Scientist: The target is magnesium-dependent phosphatase-1 from Neocallimastigaceae, and the binder is a 63-residue minibinder.
Target sequence: MALEFEGFKYLPKVVVFDLDYTLWPLYVDCLSGPPFRLVNHVVTDRSGDRVKFYKDVPLIIHSLKRNGIKVGIASRTGAISWAEQIIQLIPLPLIQEDEVPKSEIYSKTLKDIVDVVEIYPTSKIRHIKQIAKRLNINLNEILFFDDETRNIRDLKSIGVTSIFVDDGMSIKVLHEGLREFNKNMNNYYS
Starting binder sequence: EYYTEEELLELLDGMSDEELKEFVKENYPDFYEENKGLPMHKFIGKFIEYFRNNPEARKLRKQ

This is the structural model for those sequences.
Amino acid sequence: MALEFEGFKYLPKVVVFDLDYTLWPLYVDCLSGPPFRLVNHVVTDRSGDRVKFYKDVPLIIHSLKRNGIKVGIASRTGAISWAEQIIQLIPLPLIQEDEVPKSEIYSKTLKDIVDVVEIYPTSKIRHIKQIAKRLNINLNEILFFDDETRNIRDLKSIGVTSIFVDDGMSIKVLHEGLREFNKNMNNYYS
Amino acid sequence: EYYTEEELLELLDGMSDEELKEFVKENYPDFYEENKGLPMHKFIGKFIEYFRNNPEARKLRKQ
Repeated sequence: MALEFEGFKYLPKVVVFDLDYTLWPLYVDCLSGPPFRLVNHVVTDRSGDRVKFYKDVPLIIHSLKRNGIKVGIASRTGAISWAEQIIQLIPLPLIQEDEVPKSEIYSKTLKDIVDVVEIYPTSKIRHIKQIAKRLNINLNEILFFDDETRNIRDLKSIGVTSIFVDDGMSIKVLHEGLREFNKNMNNYYS
Repeated sequence: EYYTEEELLELLDGMSDEELKEFVKENYPDFYEENKGLPMHKFIGKFIEYFRNNPEARKLRKQ
């Protein structure tokens, strides 16, 4: 079942995720590289090393989209082309509901589902400012998740609700982020 | 004589999108002309990969 957010007075216009150690427990630039292949719905690199999301990631992202919240990717990886190839291949499994045929569960990739992608090894401030510009939104309408404290500090400094991810994205971490976002929006409108 | 990727990235971090485009136009005109139609998020990544993979691009003039 998709997550529901009716308990939150304010919802972000976009939720932005880092890739490495936020959506999947690896560094893309530490893989062996292409060819990247889809083997039994799992992306593998040249050496057969697998790229898999943290358990809650598909549910989180699909639930955000169902609730009208855009989804963005912001990654500082130096392996720009590899990350781009992986997100174009990796299935984001559909939420298994009675109406979804088994043949369709793996039919959409991460790239198919997300609204904006920024992948290049600059300061994360550039990624977030670009996302805000592309979506025509204010920085305070963004909820951001990242596993690196430097990125969290930098984005908080420009008014972005930013949540440190210690052990990958989870439903618990998402709810923490939504609570912090609401706290910040309450202050902004006061 | 040669600038590292790290030195380039530090330089770019100090620039707005408009300044970054102008910097590339002034210092890498052939790359700029071939790629100026790309949306900014593609332009940035493609330029960094071009710099990484092209030894001549690393000969960035010092002030």
Nothing here has been tested at the bench: the structures are computed, and every effect on binding is a model's prediction.

Scientist: The starting design is our first reference. Round one pairs Glu5 to Arg with Arg52 to Met. On the binder's first helix, Glu5 only grazes the target's Pro121; on its fourth, Arg52 uses its side chain to hydrogen-bond the backbone of the target's Gly78, in a loop. We are deciding which designs to keep, so should this variant bind worse than the reference?

Colleague: Yes, far worse, by prediction, so the starting design remains the reference. The model can't place the variant reliably, so its new contacts are unknown. One plausible reason is that methionine, being nonpolar, is a poor substitute for arginine in that hydrogen bond, but the two changes came together and either could be at fault.

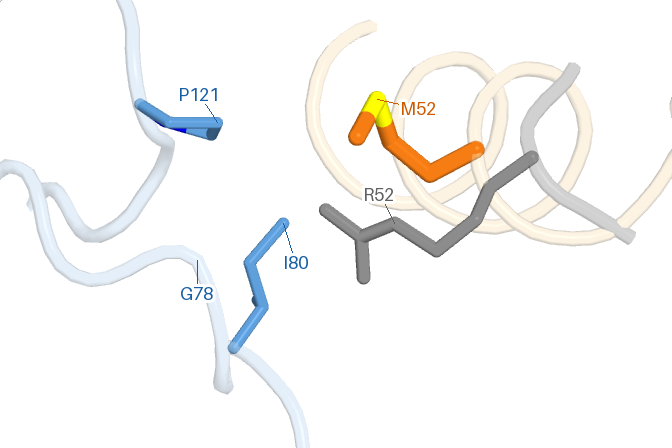
Arg52 to Met, with the old side chain in gray, the new one in orange and the target's Gly78, Ile80 and Pro121 in blue; the variant is laid onto the earlier design's pose. The close-ups each come from a single predicted structure, whose polar contacts are dashed; the text counts only contacts that most of the models share.

Scientist: Next, Met40 to Phe, also on the fourth helix. Met40 lies against Gln130, on a helix of the target. Will phenylalanine let the binder engage the target more strongly?

Colleague: Yes, more strongly, the model predicts, and Phe40 joins the reference. It rests against the same Gln130, so the list of contacts hardly explains the gain. Perhaps a flat aromatic ring covers that side chain better than methionine's flexible chain.

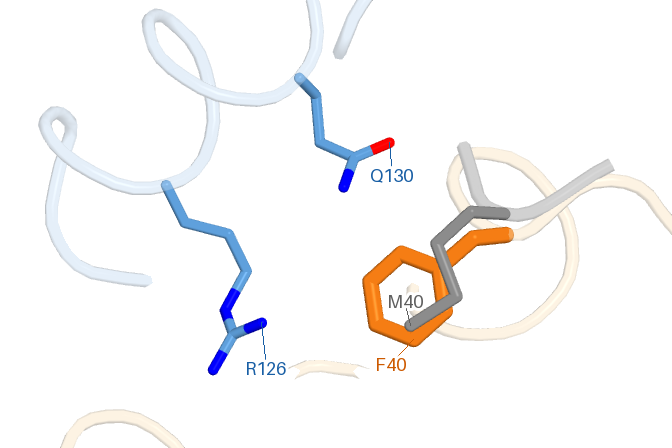
Met40 to Phe, beside the target's Arg126 and Gln130.

Scientist: Then a double change on the same helix: Gly45 to Ala and Arg52 to Gln. Gly45 has only slight contact with the target's Ile80 and Tyr120, and Arg52 still holds the Gly78 backbone. How would this pair change the binder's engagement?

Colleague: It is predicted to strengthen it, so both changes are carried forward. Ala45 now sits firmly against Tyr120, Gln52 keeps the hydrogen bond to Gly78's backbone, and the binder's Ile48 gains contact with Ile80. Alanine's extra methyl probably helps fill the space by Tyr120, though the pair can't be separated here.

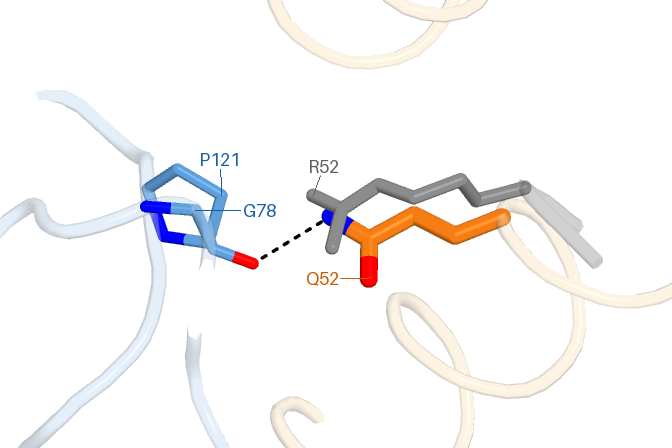
Arg52 to Gln, near the target's Gly78 and Pro121.

Scientist: Now Asp17 to Gln, on the binder's second helix. Asp17 forms a salt bridge with the target's Arg126 and a hydrogen bond with Gln130. Does glutamine make this a better binder?

Colleague: No, a far worse one, according to the model, and Asp17 stays. Gln17 hydrogen-bonds Lys133 instead, and both earlier contacts are gone. The likely reason is charge: glutamine is neutral, so it can't form a salt bridge with Arg126.

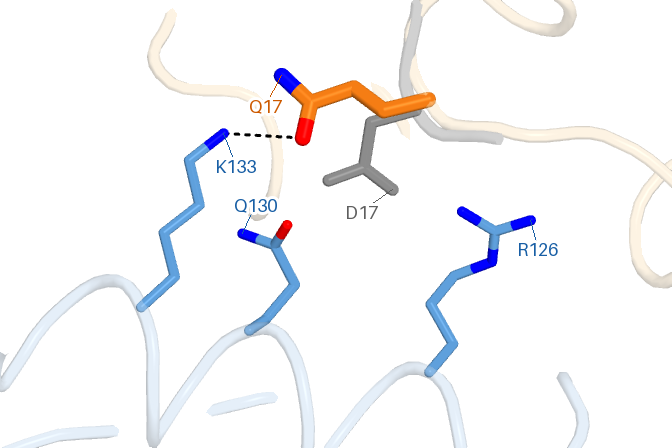
Asp17 to Gln, with the target's Arg126, Gln130 and Lys133.

Scientist: I'm tempted to drop Leu9 to Ile, on the first helix. Leu9 lies against the target's Pro121, and isoleucine is just as greasy and the same size. Would I be missing a better binder?

Colleague: Yes, keep it; it is predicted to bind better, and Ile9 enters the reference. It touches the same Pro121, so the contacts don't show where the gain comes from. A different fit of the branched side chain is possible, but that is a guess.

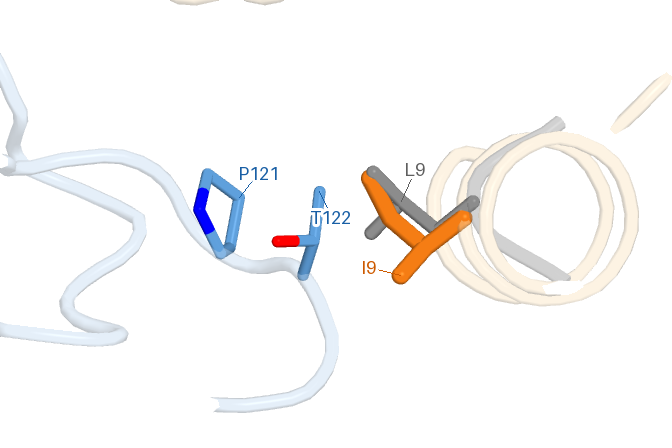
Leu9 to Ile, with the target's Pro121 and Thr122.

Scientist: Ile44 to Phe is next, on the fourth helix. Ile44 nestles against the target's Tyr120 and Arg126. For deciding what to keep, should the phenylalanine variant bind worse than the reference?

Colleague: Yes, much worse, in the model's ranking, so Ile44 stays. Yet Phe44 keeps both contacts and adds Thr122, while the binder's Asp13 gains a salt bridge with Arg126. Against that, Phe40 loses Gln130 and His41 loses Glu118. The larger ring may be crowding its neighbors out of place.

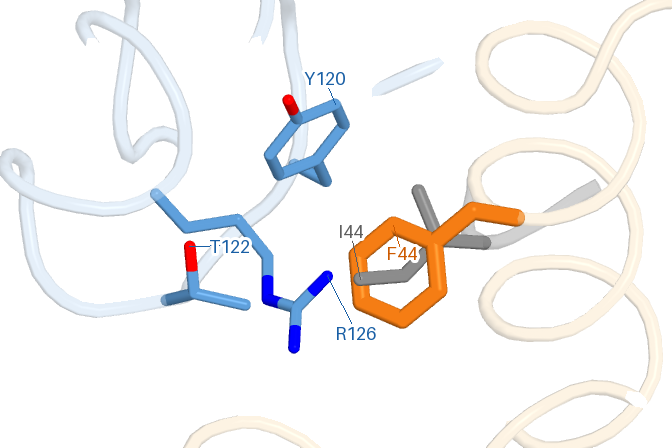
Ile44 to Phe, with the target's Tyr120, Thr122 and Arg126.

Scientist: Back to position 5, this time alone: Glu5 to Asp. The glutamate has only that light touch on Pro121. Will the shorter acid let the binder engage more strongly?

Colleague: No, far less strongly, by prediction, and Glu5 stays. Asp5 has no lasting contact with the target, perhaps because it is shorter, although Asp13 does gain contact with Thr122. Losing one light touch seems too little to account for so large a drop, so much of it remains unexplained.

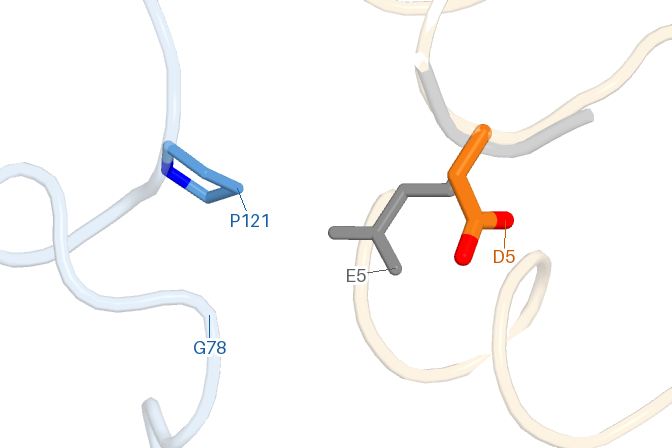
Glu5 to Asp, with the target's Gly78 and Pro121.

Scientist: What about Gln52 to Lys? Gln52 hydrogen-bonds the backbone of Gly78, and lysine is also long and polar. How would it change engagement?

Colleague: It is expected to weaken it greatly, so Gln52 stays. Oddly, Lys52 makes the same hydrogen bond to Gly78's backbone. The contacts don't explain the result, and keeping that bond is evidently not enough.

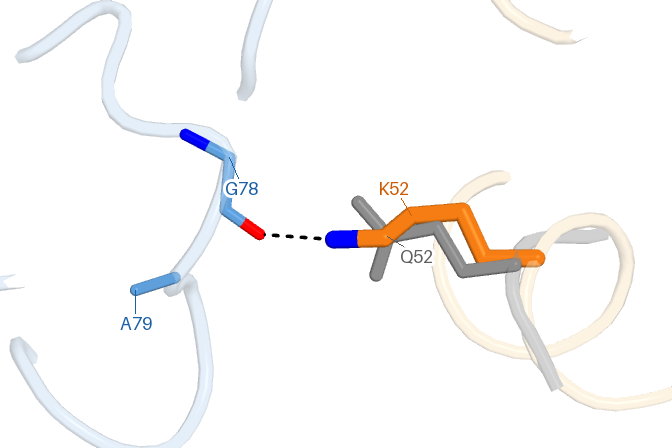
Gln52 to Lys, with the target's Gly78 and Ala79.

Scientist: Next, Asp17 to Glu together with Gln52 to Phe. Asp17 has its salt bridge with Arg126, and Gln52 its bond to Gly78. Does the pair make a better binder?

Colleague: No, a worse one, the model predicts, though the drop is not among the largest. The reference is unchanged. Glu17 keeps the negative charge but pairs with Lys133 instead of Arg126, and Phe52 swaps the Gly78 hydrogen bond for contact with Pro121. Either loss could matter, and this round can't tell them apart.

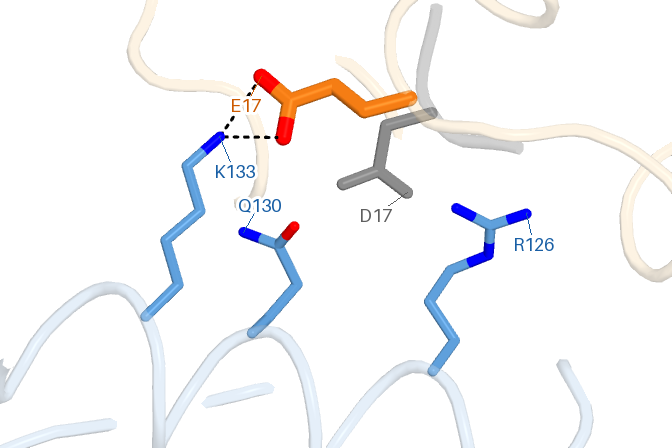
Asp17 to Glu, with the target's Arg126, Gln130 and Lys133.

Scientist: I'm tempted to drop Leu20 to Ile with Ala45 to Ile. Leu20, on the second helix, lightly brushes Arg126, while Ala45 sits against Tyr120. Would that mean missing a better binder?

Colleague: No, drop it; predicted binding falls sharply. The model finds no pose it trusts, so the new contacts can't be read. Isoleucine may be too bulky for the space alanine fills at 45, but Leu20 changed as well, so that stays tentative.

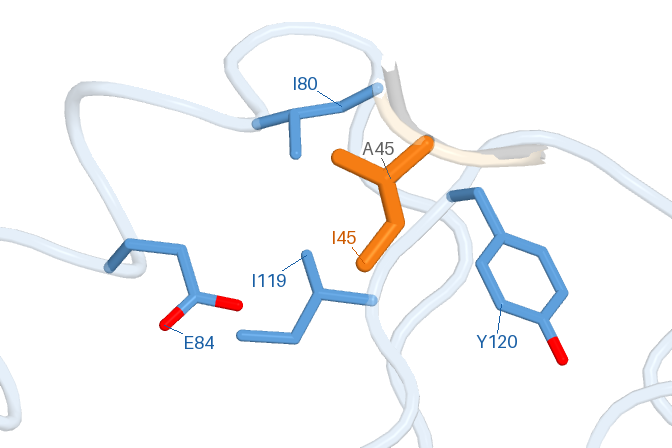
Ala45 to Ile, with the target's Ile80, Glu84, Ile119 and Tyr120.

Scientist: Then Ala45 to Gln by itself, again giving up the alanine that rests on Tyr120. Should this one bind worse than the reference?

Colleague: Yes, far worse, by prediction, and Ala45 stays. The binder shifts on the target, Gln45 finds no stable partner there, and Ile44 loses Arg126. A longer, polar side chain seems a poor match for the spot beside Tyr120.

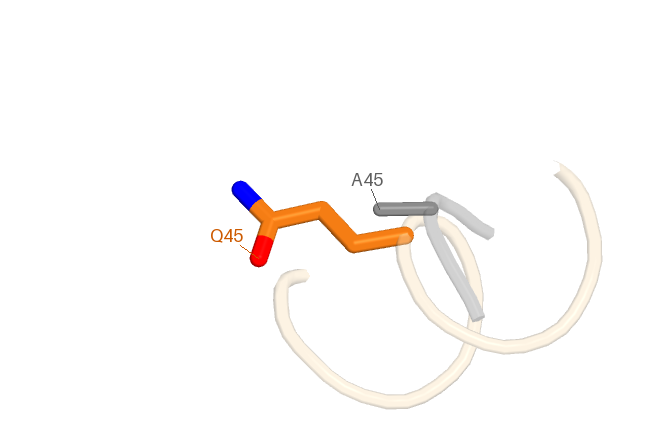
Ala45 to Gln, with the old binder laid onto the new pose; no target residue is close enough to be drawn.

Scientist: Here is methionine at 45, paired with Glu49 to Gln. Glu49, also on the fourth helix, lies against Ile80 and hydrogen-bonds the backbone of the target's Ser81. Will this pair engage the target more strongly?

Colleague: No, much less strongly, in the model's estimate, so the reference holds. No trustworthy pose comes out. Methionine's size could be the trouble, as could glutamine's missing charge; the pairing hides which.

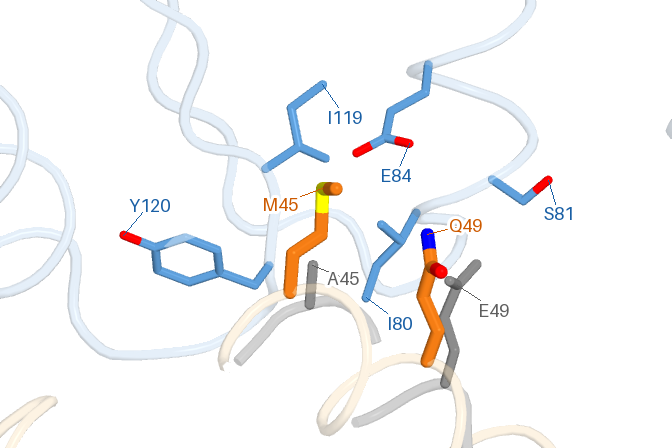
Glu49 to Gln and Ala45 to Met, laid onto the earlier design's pose, with the target's Ile80, Ser81, Glu84, Ile119 and Tyr120.

Scientist: Now Ile9 to Val with Ser16 to Gln. Ile9 covers Pro121; Ser16, in the loop after the first helix, has slight contact with Arg126. How would the pair change engagement?

Colleague: It is predicted to weaken it severely, and neither change is kept. The pose is again too uncertain to read. Valine is smaller and may cover Pro121 less well, while glutamine is much bulkier than serine, but the blame can't be assigned.

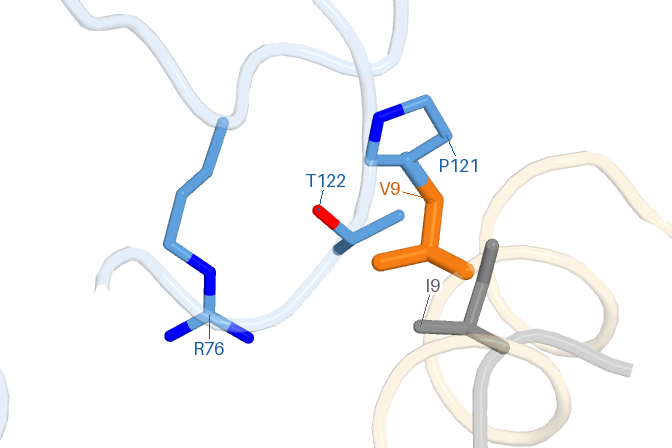
Ile9 to Val, with the target's Arg76, Pro121 and Thr122.

Scientist: Ser16 to Ala tests that loop position alone, removing the hydroxyl from a residue that just reaches Arg126. Does it make a better binder?

Colleague: No, a far worse one, by prediction, so Ser16 stays. With no reliable pose, the contacts can't say why. The lost polarity is the obvious suspect, since alanine is otherwise close to serine in size.

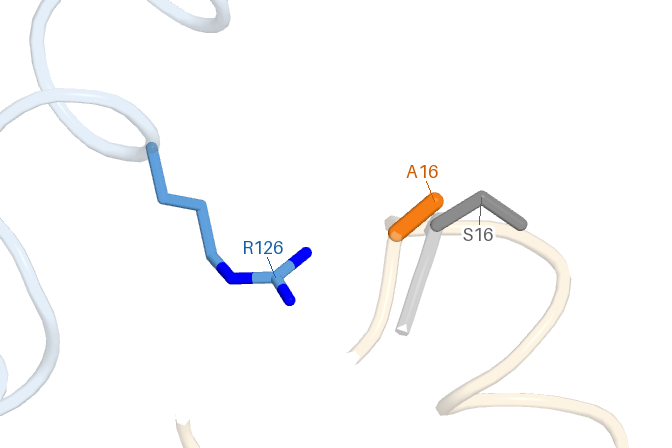
Ser16 to Ala, laid onto the earlier design's pose, with the target's Arg126.

Scientist: I'm also tempted to drop Phe40 to Ile with His41 to Tyr. Phe40 lies on Gln130, and His41 touches Glu118, on a strand, and Arg134, on a helix. Would I lose a better binder?

Colleague: No, drop it; binding is predicted to decline steeply. Tyr41 still reaches Glu118 and Arg134, and Asp13 gains Thr122, but Ile40 has only a faint hold on Gln130. Losing the aromatic ring at 40 is the likelier cause, though tyrosine isn't cleared.

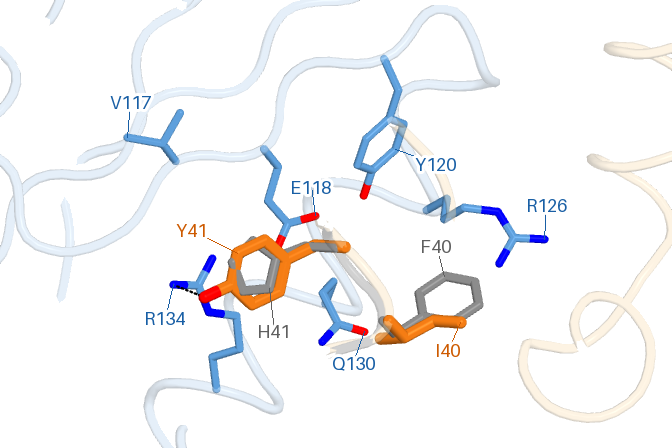
His41 to Tyr and Phe40 to Ile, with the target's Val117, Glu118, Tyr120, Arg126, Gln130 and Arg134.

Scientist: Then Phe40 to Trp, which stays aromatic where Phe40 meets Gln130. Should it bind worse than the reference?

Colleague: Yes, far worse, the model predicts, and Phe40 stays. The pose can't be trusted, so the new contacts are unknown. Tryptophan's greater bulk may simply not fit.

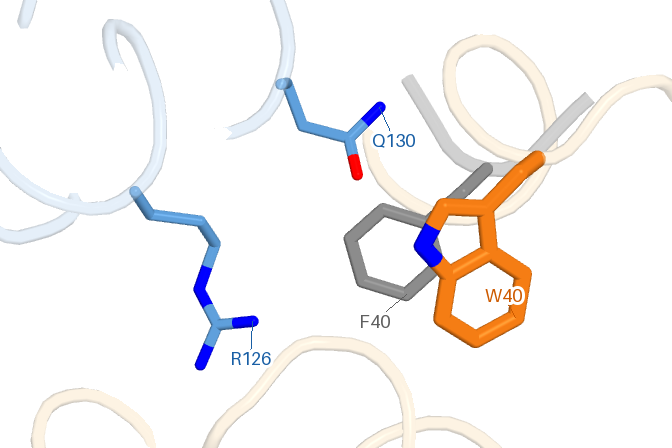
Phe40 to Trp, laid onto the earlier design's pose, with the target's Arg126 and Gln130.

Scientist: Consider Gly14 to Lys, at the first helix, with Phe51 to Trp, on the fourth. Neither old residue has a stable contact with the target. Will the pair let the binder engage more strongly?

Colleague: Yes, more strongly, by prediction, and both changes are adopted. Neither new side chain settles on the target either. Instead, Asp13 gains Thr122, Phe40 gains Arg126 and Glu49 gains Ser81. The benefit looks indirect, and can't be credited to one change.

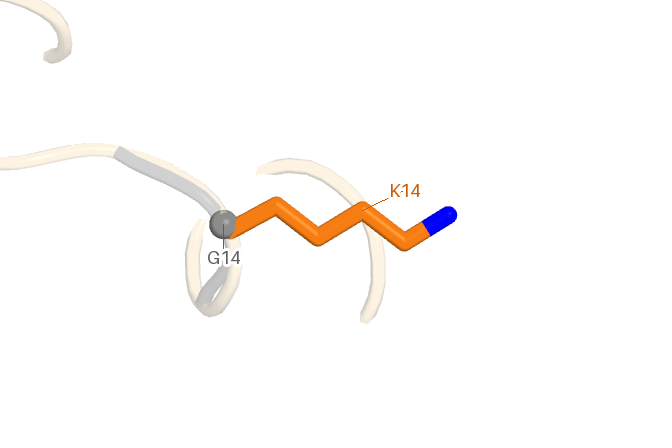
Gly14 to Lys; no target residue is close enough to be drawn.

Scientist: Which design leads overall, then?

Colleague: This latest reference, which is predicted to bind far better than the starting design, with a confident computed interface.
Final binder sequence: EYYTEEELIELLDKMSDEELKEFVKENYPDFYEENKGLPFHKFIAKFIEYWQNNPEARKLRKQ

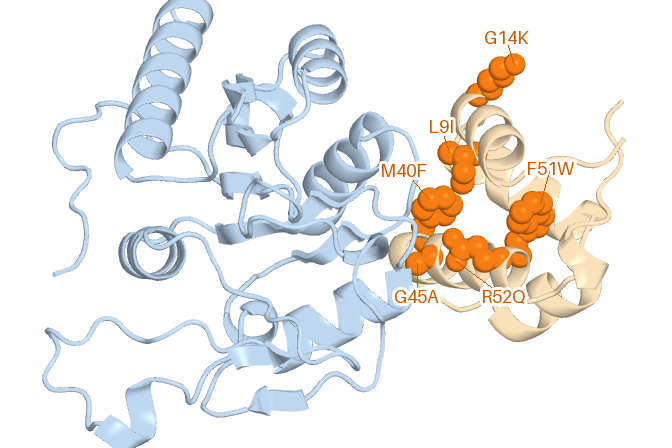
The whole final complex, with the target in pale blue, the binder in pale orange and the side chains that differ from the start as orange spheres.

Scientist: What does this target want from a binder?

Colleague: On the fourth helix, the predictions favor phenylalanine at 40, against Gln130 and Arg126; tryptophan fares far worse, as does isoleucine in a paired change. Position 45, by Tyr120, wants something small: glutamine fails alone, isoleucine and methionine in pairs. Ile44 should not grow to phenylalanine. Gln52 suits the Gly78 backbone, and lysine doesn't replace it despite making the same bond.

Scientist: And the rest of the surface?

Colleague: Pro121 favors a greasy residue, with isoleucine at 9 preferred to leucine. Arg126 wants an acid at 17, and aspartate is the safe choice: neutral glutamine fails, and glutamate did poorly in a pair. Keep Glu5 and Ser16, whose light contacts understate how much the model penalizes changing them. Keep Glu49 on Ile80 and Ser81 too, though it was never tested alone. Asp13, Ile48 and the backbone hydrogen bonds from Leu12 and Met15 to Arg126 complete the interface, but those residues were never varied. Finally, changes away from the contact surface are worth trying, as positions 14 and 51 suggest.